Our starting design is a helical minibinder of 64 residues, set against a methanolan biosynthesis EpsI domain-containing protein from Sphingomonas.

Here is the target: MPVPWVFRQPDEGLAAPDILCERRAMTIAVLLALAVQAAAPQPSDTPRFRGEGQMRMFDMICNHVFPDDARIAAGMSKIPGARALTPDELRIYLKDDPGRGWTMPAGTSRIVVTIEAPPVHACAVRIGNTDGIIDEGRWQQLLTAAQARSGGDFTVMPPQTFAVGDLRTEASGVQKQAADGSAEAYYLLRTSPKNPAAARGYGVELRMVRQLVTAPRR

And here is the binder: MTLEEYRRMTPEELREYAAKASPEERAALERIGDELWDQFVAGKLSVAEYERLDGEKNPLRRPR

Backbone model:
Amino acid sequence: MPVPWVFRQPDEGLAAPDILCERRAMTIAVLLALAVQAAAPQPSDTPRFRGEGQMRMFDMICNHVFPDDARIAAGMSKIPGARALTPDELRIYLKDDPGRGWTMPAGTSRIVVTIEAPPVHACAVRIGNTDGIIDEGRWQQLLTAAQARSGGDFTVMPPQTFAVGDLRTEASGVQKQAADGSAEAYYLLRTSPKNPAAARGYGVELRMVRQLVTAPRR
Amino acid sequence: MTLEEYRRMTPEELREYAAKASPEERAALERIGDELWDQFVAGKLSVAEYERLDGEKNPLRRPR
Repeated sequence: MPVPWVFRQPDEGLAAPDILCERRAMTIAVLLALAVQAAAPQPSDTPRFRGEGQMRMFDMICNHVFPDDARIAAGMSKIPGARALTPDELRIYLKDDPGRGWTMPAGTSRIVVTIEAPPVHACAVRIGNTDGIIDEGRWQQLLTAAQARSGGDFTVMPPQTFAVGDLRTEASGVQKQAADGSAEAYYLLRTSPKNPAAARGYGVELRMVRQLVTAPRR
Repeated sequence: MTLEEYRRMTPEELREYAAKASPEERAALERIGDELWDQFVAGKLSVAEYERLDGEKNPLRRPR
């Protein structure tokens, strides 16, 4: 059973865009609050799920079907071994934010897909107990193509490192904010134990996230 | 492009098609992906068939 790990974002973490900074970096803080829960590393003597498959799942589910949550849910119901997260399990990943989630097997690991409802509408593919290795060049190519489909004008957000308890999370991504205050972001988060000797061979959590933030109504 | 035409093409042919595609032709590949997802949701494709037909084959799913 994965042990949940939680990280909390400082109120000014990722230098959010100015319009959302009026809300104390609300966009960045909300995005990171959604993104900082991680499954604990677990010992395993079986092959780990590879990041290439994660990138494909992220692209199909979060990059192309999202934001159509009903179509995502319908697809999840057809995956063998997939099940909806219970409310208690969902709170591990989303805390009190509204949303849904599913878990499904991937070898000896588990994949978790979560959706948070508007106004911070987010889709994440999360895989714990992985070696943390992805083809970084292919990840950047995916981001470049996704940014072009979204009309360009994204900026690279400064990379940030968070630590909560025995875990460290490295976050990177791109974000654009429209003049009306709406925003779109893509993030990669990598969470690992602080003690490398205890973490050798144990799971890193990789999380790939797309967010669509609704313009404020105020 | 129709789903039948898409299914007959190799991944290499689709990659070449996508590399020179107009915006309308790219939109057609997006619609093919949507149709395949909907067939998967409807039970007409297994998840393995969907992954092969869209995830592995569709050039929109594979970053260059």

Structures and binding changes alike are computed rather than measured, reflecting how a prediction model builds and judges each variant's interface.

The binder presents its third and fourth helices to a mostly helical surface. From the third helix, W37 lies against target residues I61, V65, R71 and G75, while D38 forms a salt bridge with that same arginine. Binder F40 rests on the target's G75 and K78, and binder V41 on its A74. From the fourth helix, V47, Y50 and E51 meet target P80, M60 and R56, respectively. Beyond them, R61 in the binder's tail loop reaches target M60 and H64.

We compare each variant with the best design so far, which we call the baseline.

## Aspartate at 41

We begin in the third helix with V41D, and predicted affinity is lower. Valine makes a small nonpolar contact with target A74, whose methyl group offers nothing to a charge. The variant has no reliable bound pose, so we can only infer that aspartate is a poor partner for this spot. We keep valine.

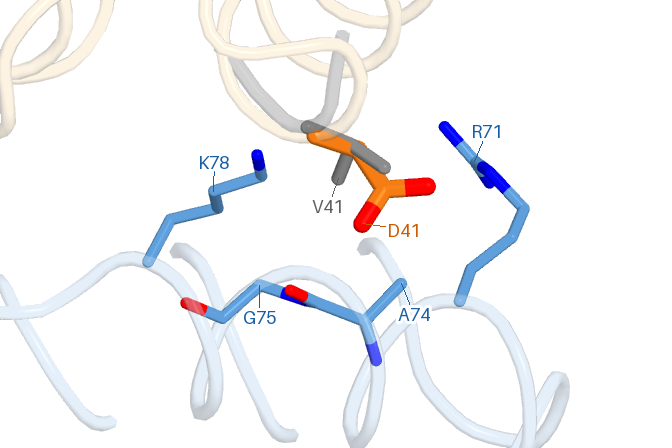
V41D is laid onto the earlier pose, with the old side chain in gray, the new one in orange, and target R71, A74, G75 and K78 in blue. Only one of the repeated predictions is pictured each time, with dashes for its possible hydrogen bonds; some don't hold up in repeat predictions, and the text doesn't count them.

## Phenylalanine at 37

The W37F variant, in the same helix, is expected to be a weaker binder. Tryptophan spans target I61, V65, R71 and G75 and hydrogen-bonds to the backbone of R71. Phenylalanine is still aromatic, but it is smaller and its ring has no hydrogen-bond donor. Either difference could matter, and with the variant's placement uncertain we cannot separate them.

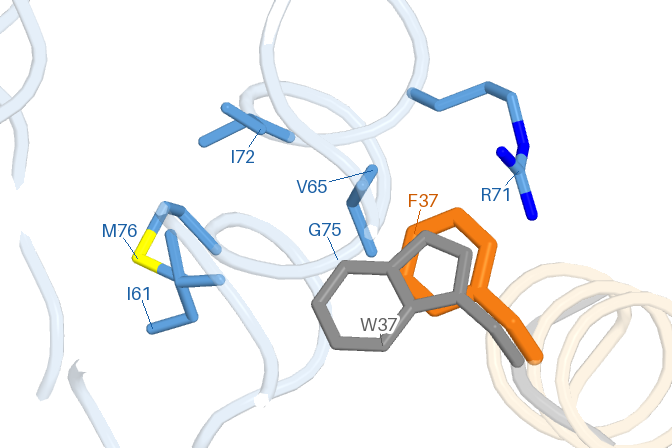
W37F is overlaid on the earlier pose among target I61, V65, R71 and G75.

## Isoleucine at 40

One turn along the helix, F40I lowers predicted affinity. The original ring lies over target G75 and K78. Glycine has no side chain, so it leaves a shallow patch of helix that a flat ring can cover. Branched isoleucine probably fits that patch less well, though we have no dependable pose to check.

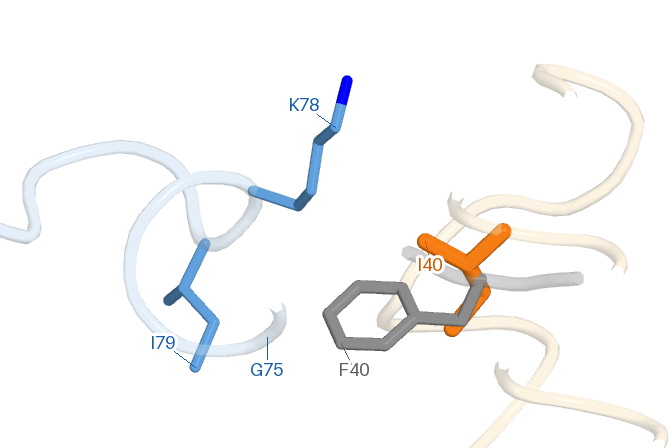
F40I is shown on the earlier pose beside target G75, K78 and I79.

## Histidine at 40

With F40H, predicted affinity is much lower, and the model cannot place the binder with confidence. Histidine keeps a flat ring, but a smaller and more polar one. The surface formed by target G75 and K78 seems to ask for more than flatness, perhaps because ring nitrogens are costly to take out of water.

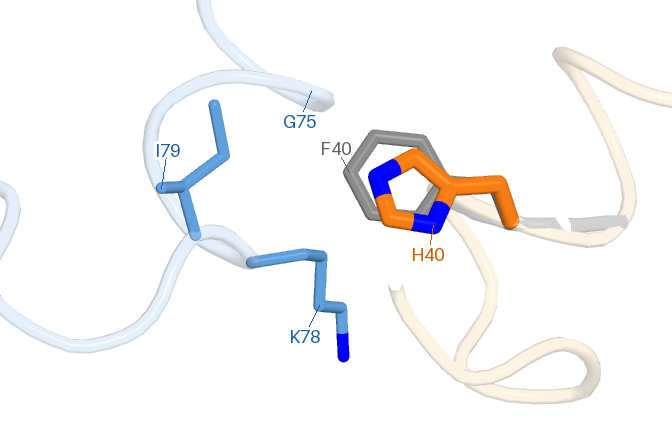
F40H is superimposed on the earlier pose near target G75, K78 and I79.

## Isoleucine at 47

Moving to the fourth helix, V47I leaves predicted affinity about the same. Valine sits against target P80, whereas isoleucine only grazes I79 and P80 in that target loop. Binder R61 also loses its contact with target M60. The extra carbon appears to buy no useful packing, and the starting design remains our baseline.

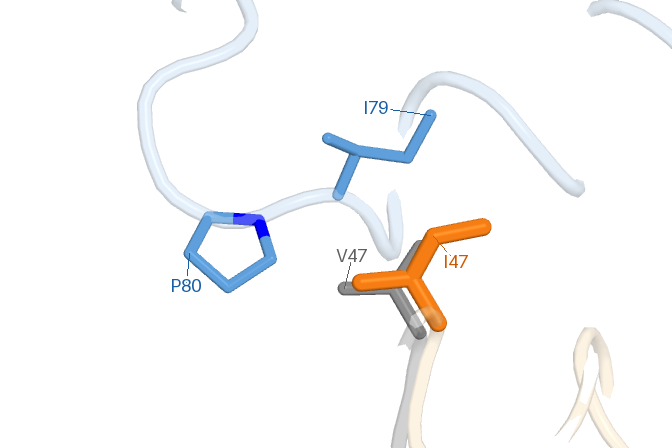
V47I appears next to target I79 and P80.

## Leucine at 40

Back in the third helix, F40L gives what we expect to be a weaker binder. Leucine is hydrophobic, but it lacks the broad face that phenylalanine lays on target G75 and K78. Its own contacts are uncertain. Taken with isoleucine, it suggests that shape matters here as well as greasiness.

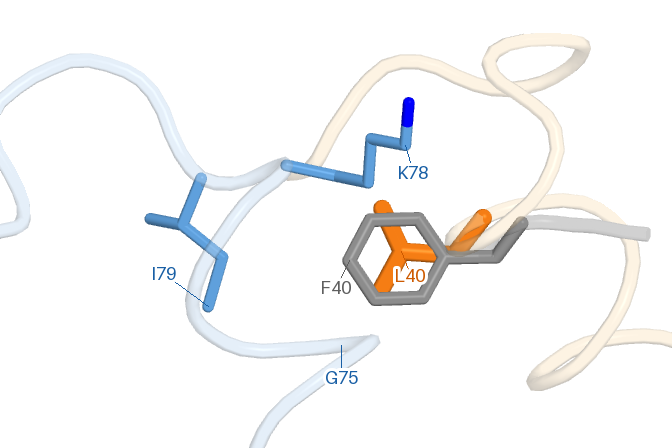
F40L is drawn with target G75, K78 and I79.

## Aspartate at 40

Predicted affinity falls sharply with F40D, and no trustworthy pose emerges. You might imagine aspartate pairing with target K78. But the phenylalanine it replaces packs against that lysine and G75, and a short, charged side chain presumably cannot stand in for that surface.

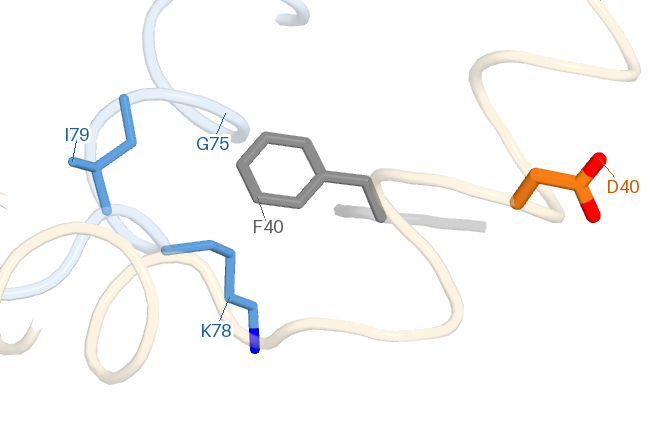
F40D is placed on the earlier pose alongside target G75, K78 and I79.

## Phenylalanine at 47

In the fourth helix, V47F raises predicted affinity. Where valine reaches only target P80, the ring reaches M57, I79 and P80, all good nonpolar partners. Elsewhere, binder F40 gains contact with target I79, and binder V41 gains a backbone hydrogen bond to target K78.

A reasonable reading is that phenylalanine spans a gap that valine and isoleucine are too short to fill, helping the neighboring helix settle too. We carry V47F forward as the new baseline.

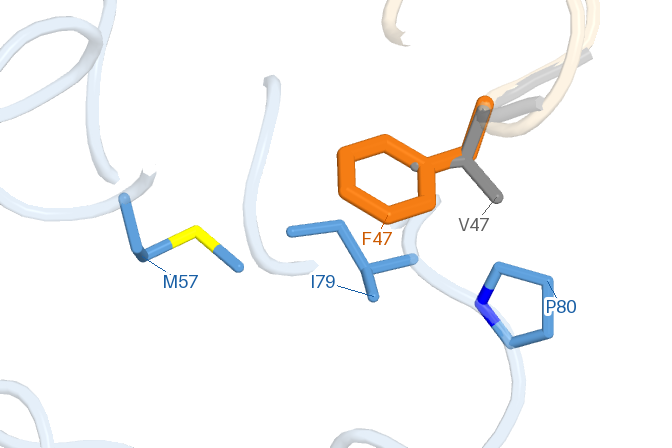
V47F is shown with target M57, I79 and P80.

## Glutamine at 40

On this baseline, the F40Q variant is expected to bind more weakly. Glutamine makes a hydrogen bond to the backbone of target G75, but gives up the ring's packing against G75, K78 and I79. Backbone hydrogen bonds from binder D34 to target R71 and from binder V41 to target K78 also disappear. The new polar contact apparently does not repay those losses, so phenylalanine stays.

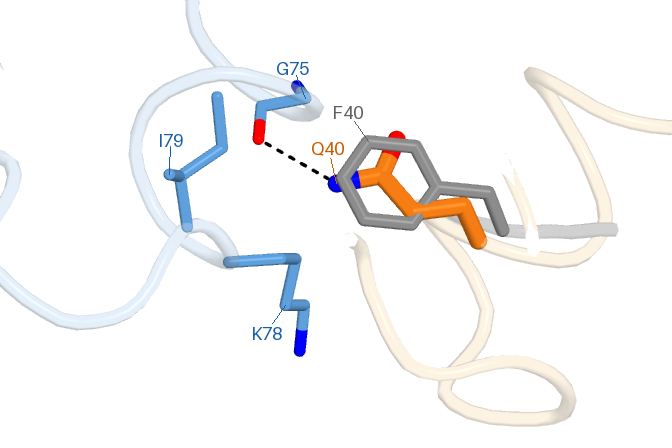
F40Q sits beside target G75, K78 and I79.

## Valine at 38

Now take D38V, in the third helix, where predicted affinity is far lower. Aspartate forms a salt bridge with target R71, which valine cannot do, and valine is also a mediocre helix former. The lost charge pair is the likeliest explanation, although the variant's binding geometry is unresolved.

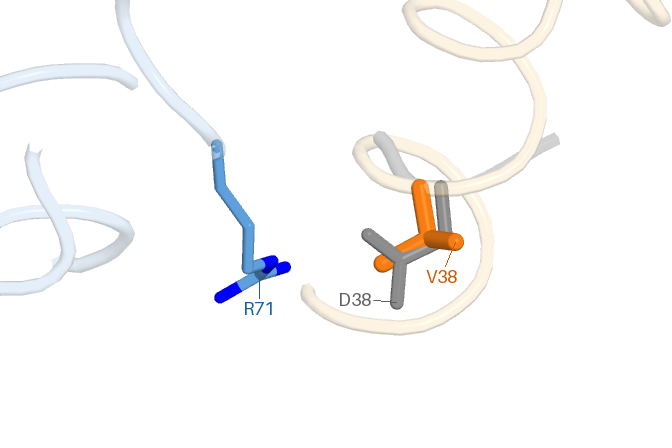
D38V is laid onto the earlier pose next to target R71.

## Phenylalanine at 62

Out in the tail loop, R62F is expected to make a much stronger binder. The arginine has no consistent contact with the target. Phenylalanine nestles against target M55, R56, D59, R138 and L142, and adds a backbone hydrogen bond to D59. Methionine, leucine and the carbon stretches of the charged side chains can all cradle a ring, whereas the target's arginines may repel another arginine.

The effects spread, too. Binder W37 and F47 both gain contact with target M60, and binder E30 trades packing on target R149 for a hydrogen bond to target H64. Anchoring the tail plausibly seats the whole binder better. Our baseline now carries V47F and R62F.

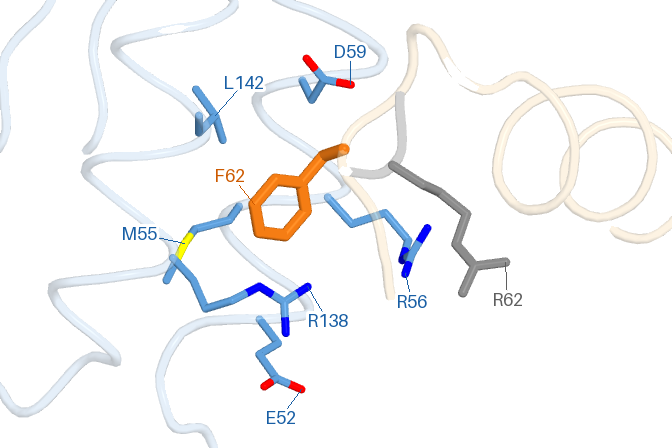
R62F is shown with the old binder laid onto the new pose, amid target M55, R56, D59, R138 and L142.

## Isoleucine at 61

Next door, R61I has lower predicted affinity. Arginine both leans on target H64 and hydrogen-bonds to it. Isoleucine packs more widely, against target D59, M60 and H64, but loses that bond, and binder W37 slips off target M60. Wider nonpolar contact does not seem to compensate, so we retain arginine.

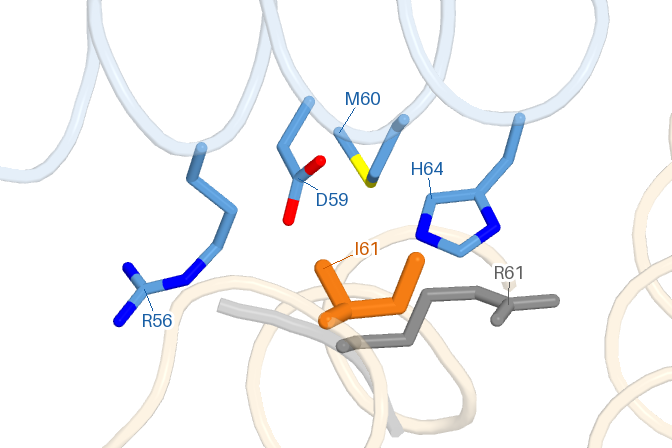
R61I appears with target R56, D59, M60 and H64.

## Isoleucine at 37

Returning to the third helix, we expect a far weaker binder from W37I. In the baseline, tryptophan covers target M60, I61, V65, R71 and G75 and bonds to the R71 backbone. Isoleucine merely brushes target H64, V65 and R71.

Binder F47 shifts from target M60 to M57, and the hydrogen bonds from binder E30 to target H64 and from binder F62 to target D59 are lost. This suggests that the large ring helps position distant parts of the interface.

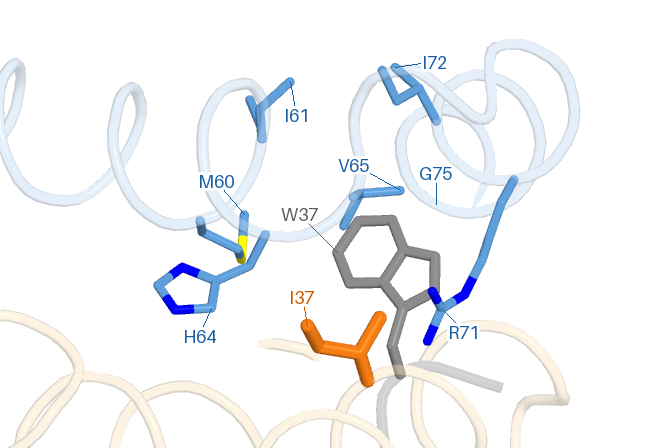
W37I is drawn among target M60, I61, H64, V65, R71 and G75.

## Glutamate at 41

The mutation V41E brings predicted affinity down. Glutamate still touches target A74, but the backbone hydrogen bond to target K78 is gone, as is the contact between binder W37 and target I61. Both acidic replacements fare worse than valine despite the nearby lysine, which hints that a compact, uncharged side chain suits this position.

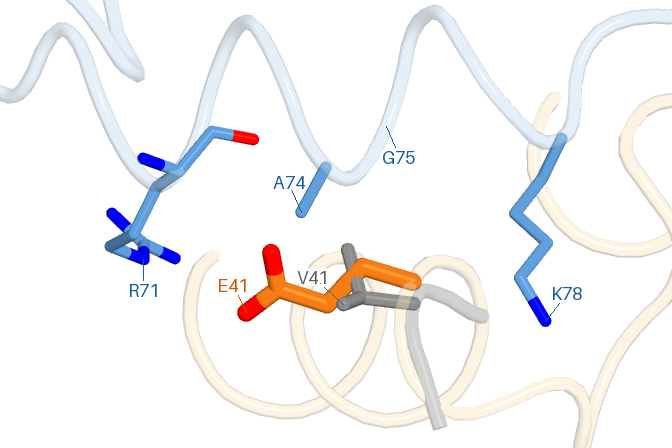
V41E is shown near target R71, A74, G75 and K78.

## Aspartate at 62

For F62D in the tail, predicted affinity is much lower. Aspartate does form a salt bridge with target R138, but the ring's broad packing and the backbone hydrogen bond to target D59 vanish. Binder W37 and F47 also leave target M60, and binder E30 loses its bond to target H64. Filling this site appears to count for more than matching one of its charges.

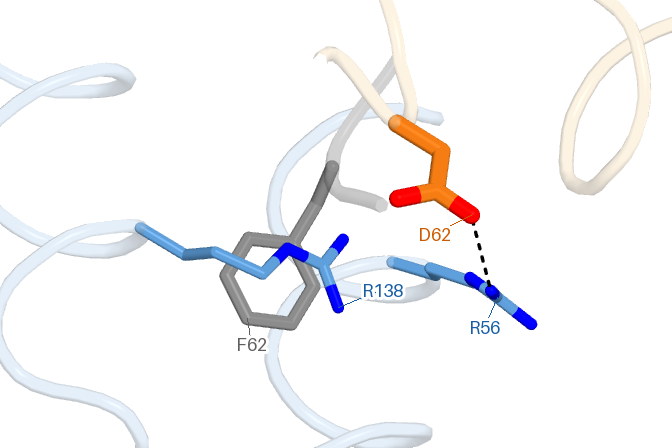
F62D is shown with the old binder laid onto the new pose, beside target R56 and R138.

## Aspartate at 37

With W37D in the third helix, the design is expected to be a much weaker binder. We get no reliable pose, so we reason from what is removed. A small, charged group replaces the ring that covers target M60, I61 and V65, probably leaving that hydrophobic patch without a partner.

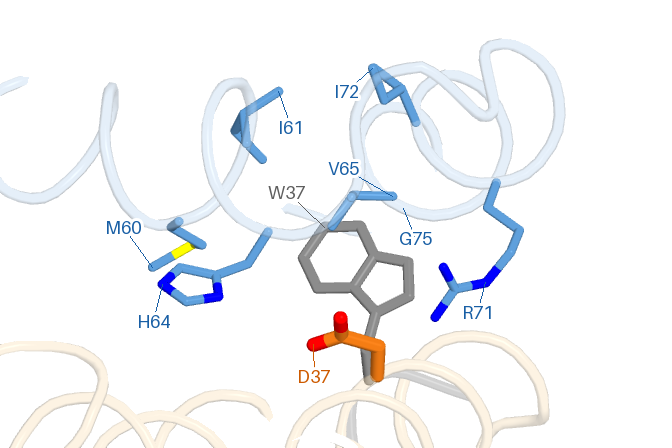
W37D is overlaid on the earlier pose with target M60, I61, V65, R71 and G75.

## Glutamine at 60

In the tail loop, L60Q lowers predicted affinity. Leucine only skims target H64 and R149, and glutamine skims H64 alone. Binder W37 loses contact with target I61, but these small changes do not clearly explain the result. We keep leucine.

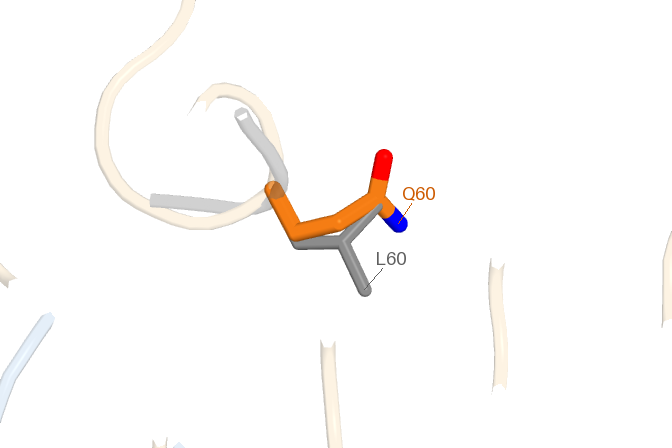
L60Q is shown with no target residue close enough to draw.

## What the predictions favor

The best design overall carries V47F and R62F, and its predicted affinity is far higher than that of the start.

Its sequence is: MTLEEYRRMTPEELREYAAKASPEERAALERIGDELWDQFVAGKLSFAEYERLDGEKNPLRFPR

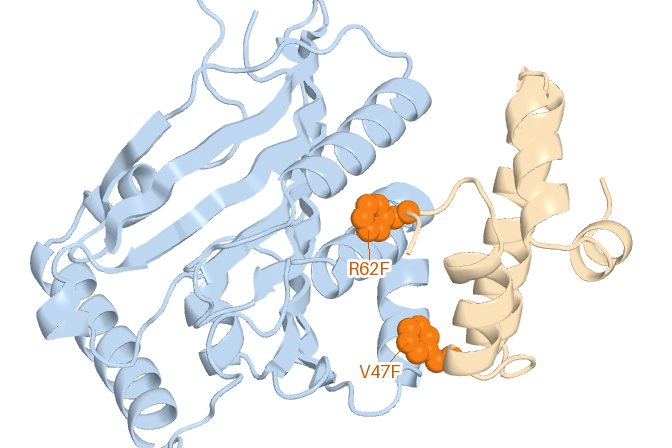
The whole final complex has the target in pale blue and the binder in pale orange, with the V47F and R62F side chains as orange spheres.

So what does this target want? The predictions favor large aromatic side chains spread along the interface. Binder W37 covers the patch around target M60, I61 and V65 and bonds to the R71 backbone. Binder F40 lies over target G75, K78 and I79, and binder F47 meets target M60, I79 and P80. In the binder's tail, F62 fills the site lined by target M55, R56, D59, R138 and L142.

Around those rings, the predictions favor an acid at binder position 38 facing target R71, a hydrogen-bonding arginine at 61 facing target H64, and a compact valine at 41 against target A74. Leucine is preferred to glutamine at binder position 60, for unclear reasons. What they disfavor is swapping the rings for smaller or polar side chains, putting an acid at 41, or giving up the polar contacts at 38 and 61 for hydrophobic ones.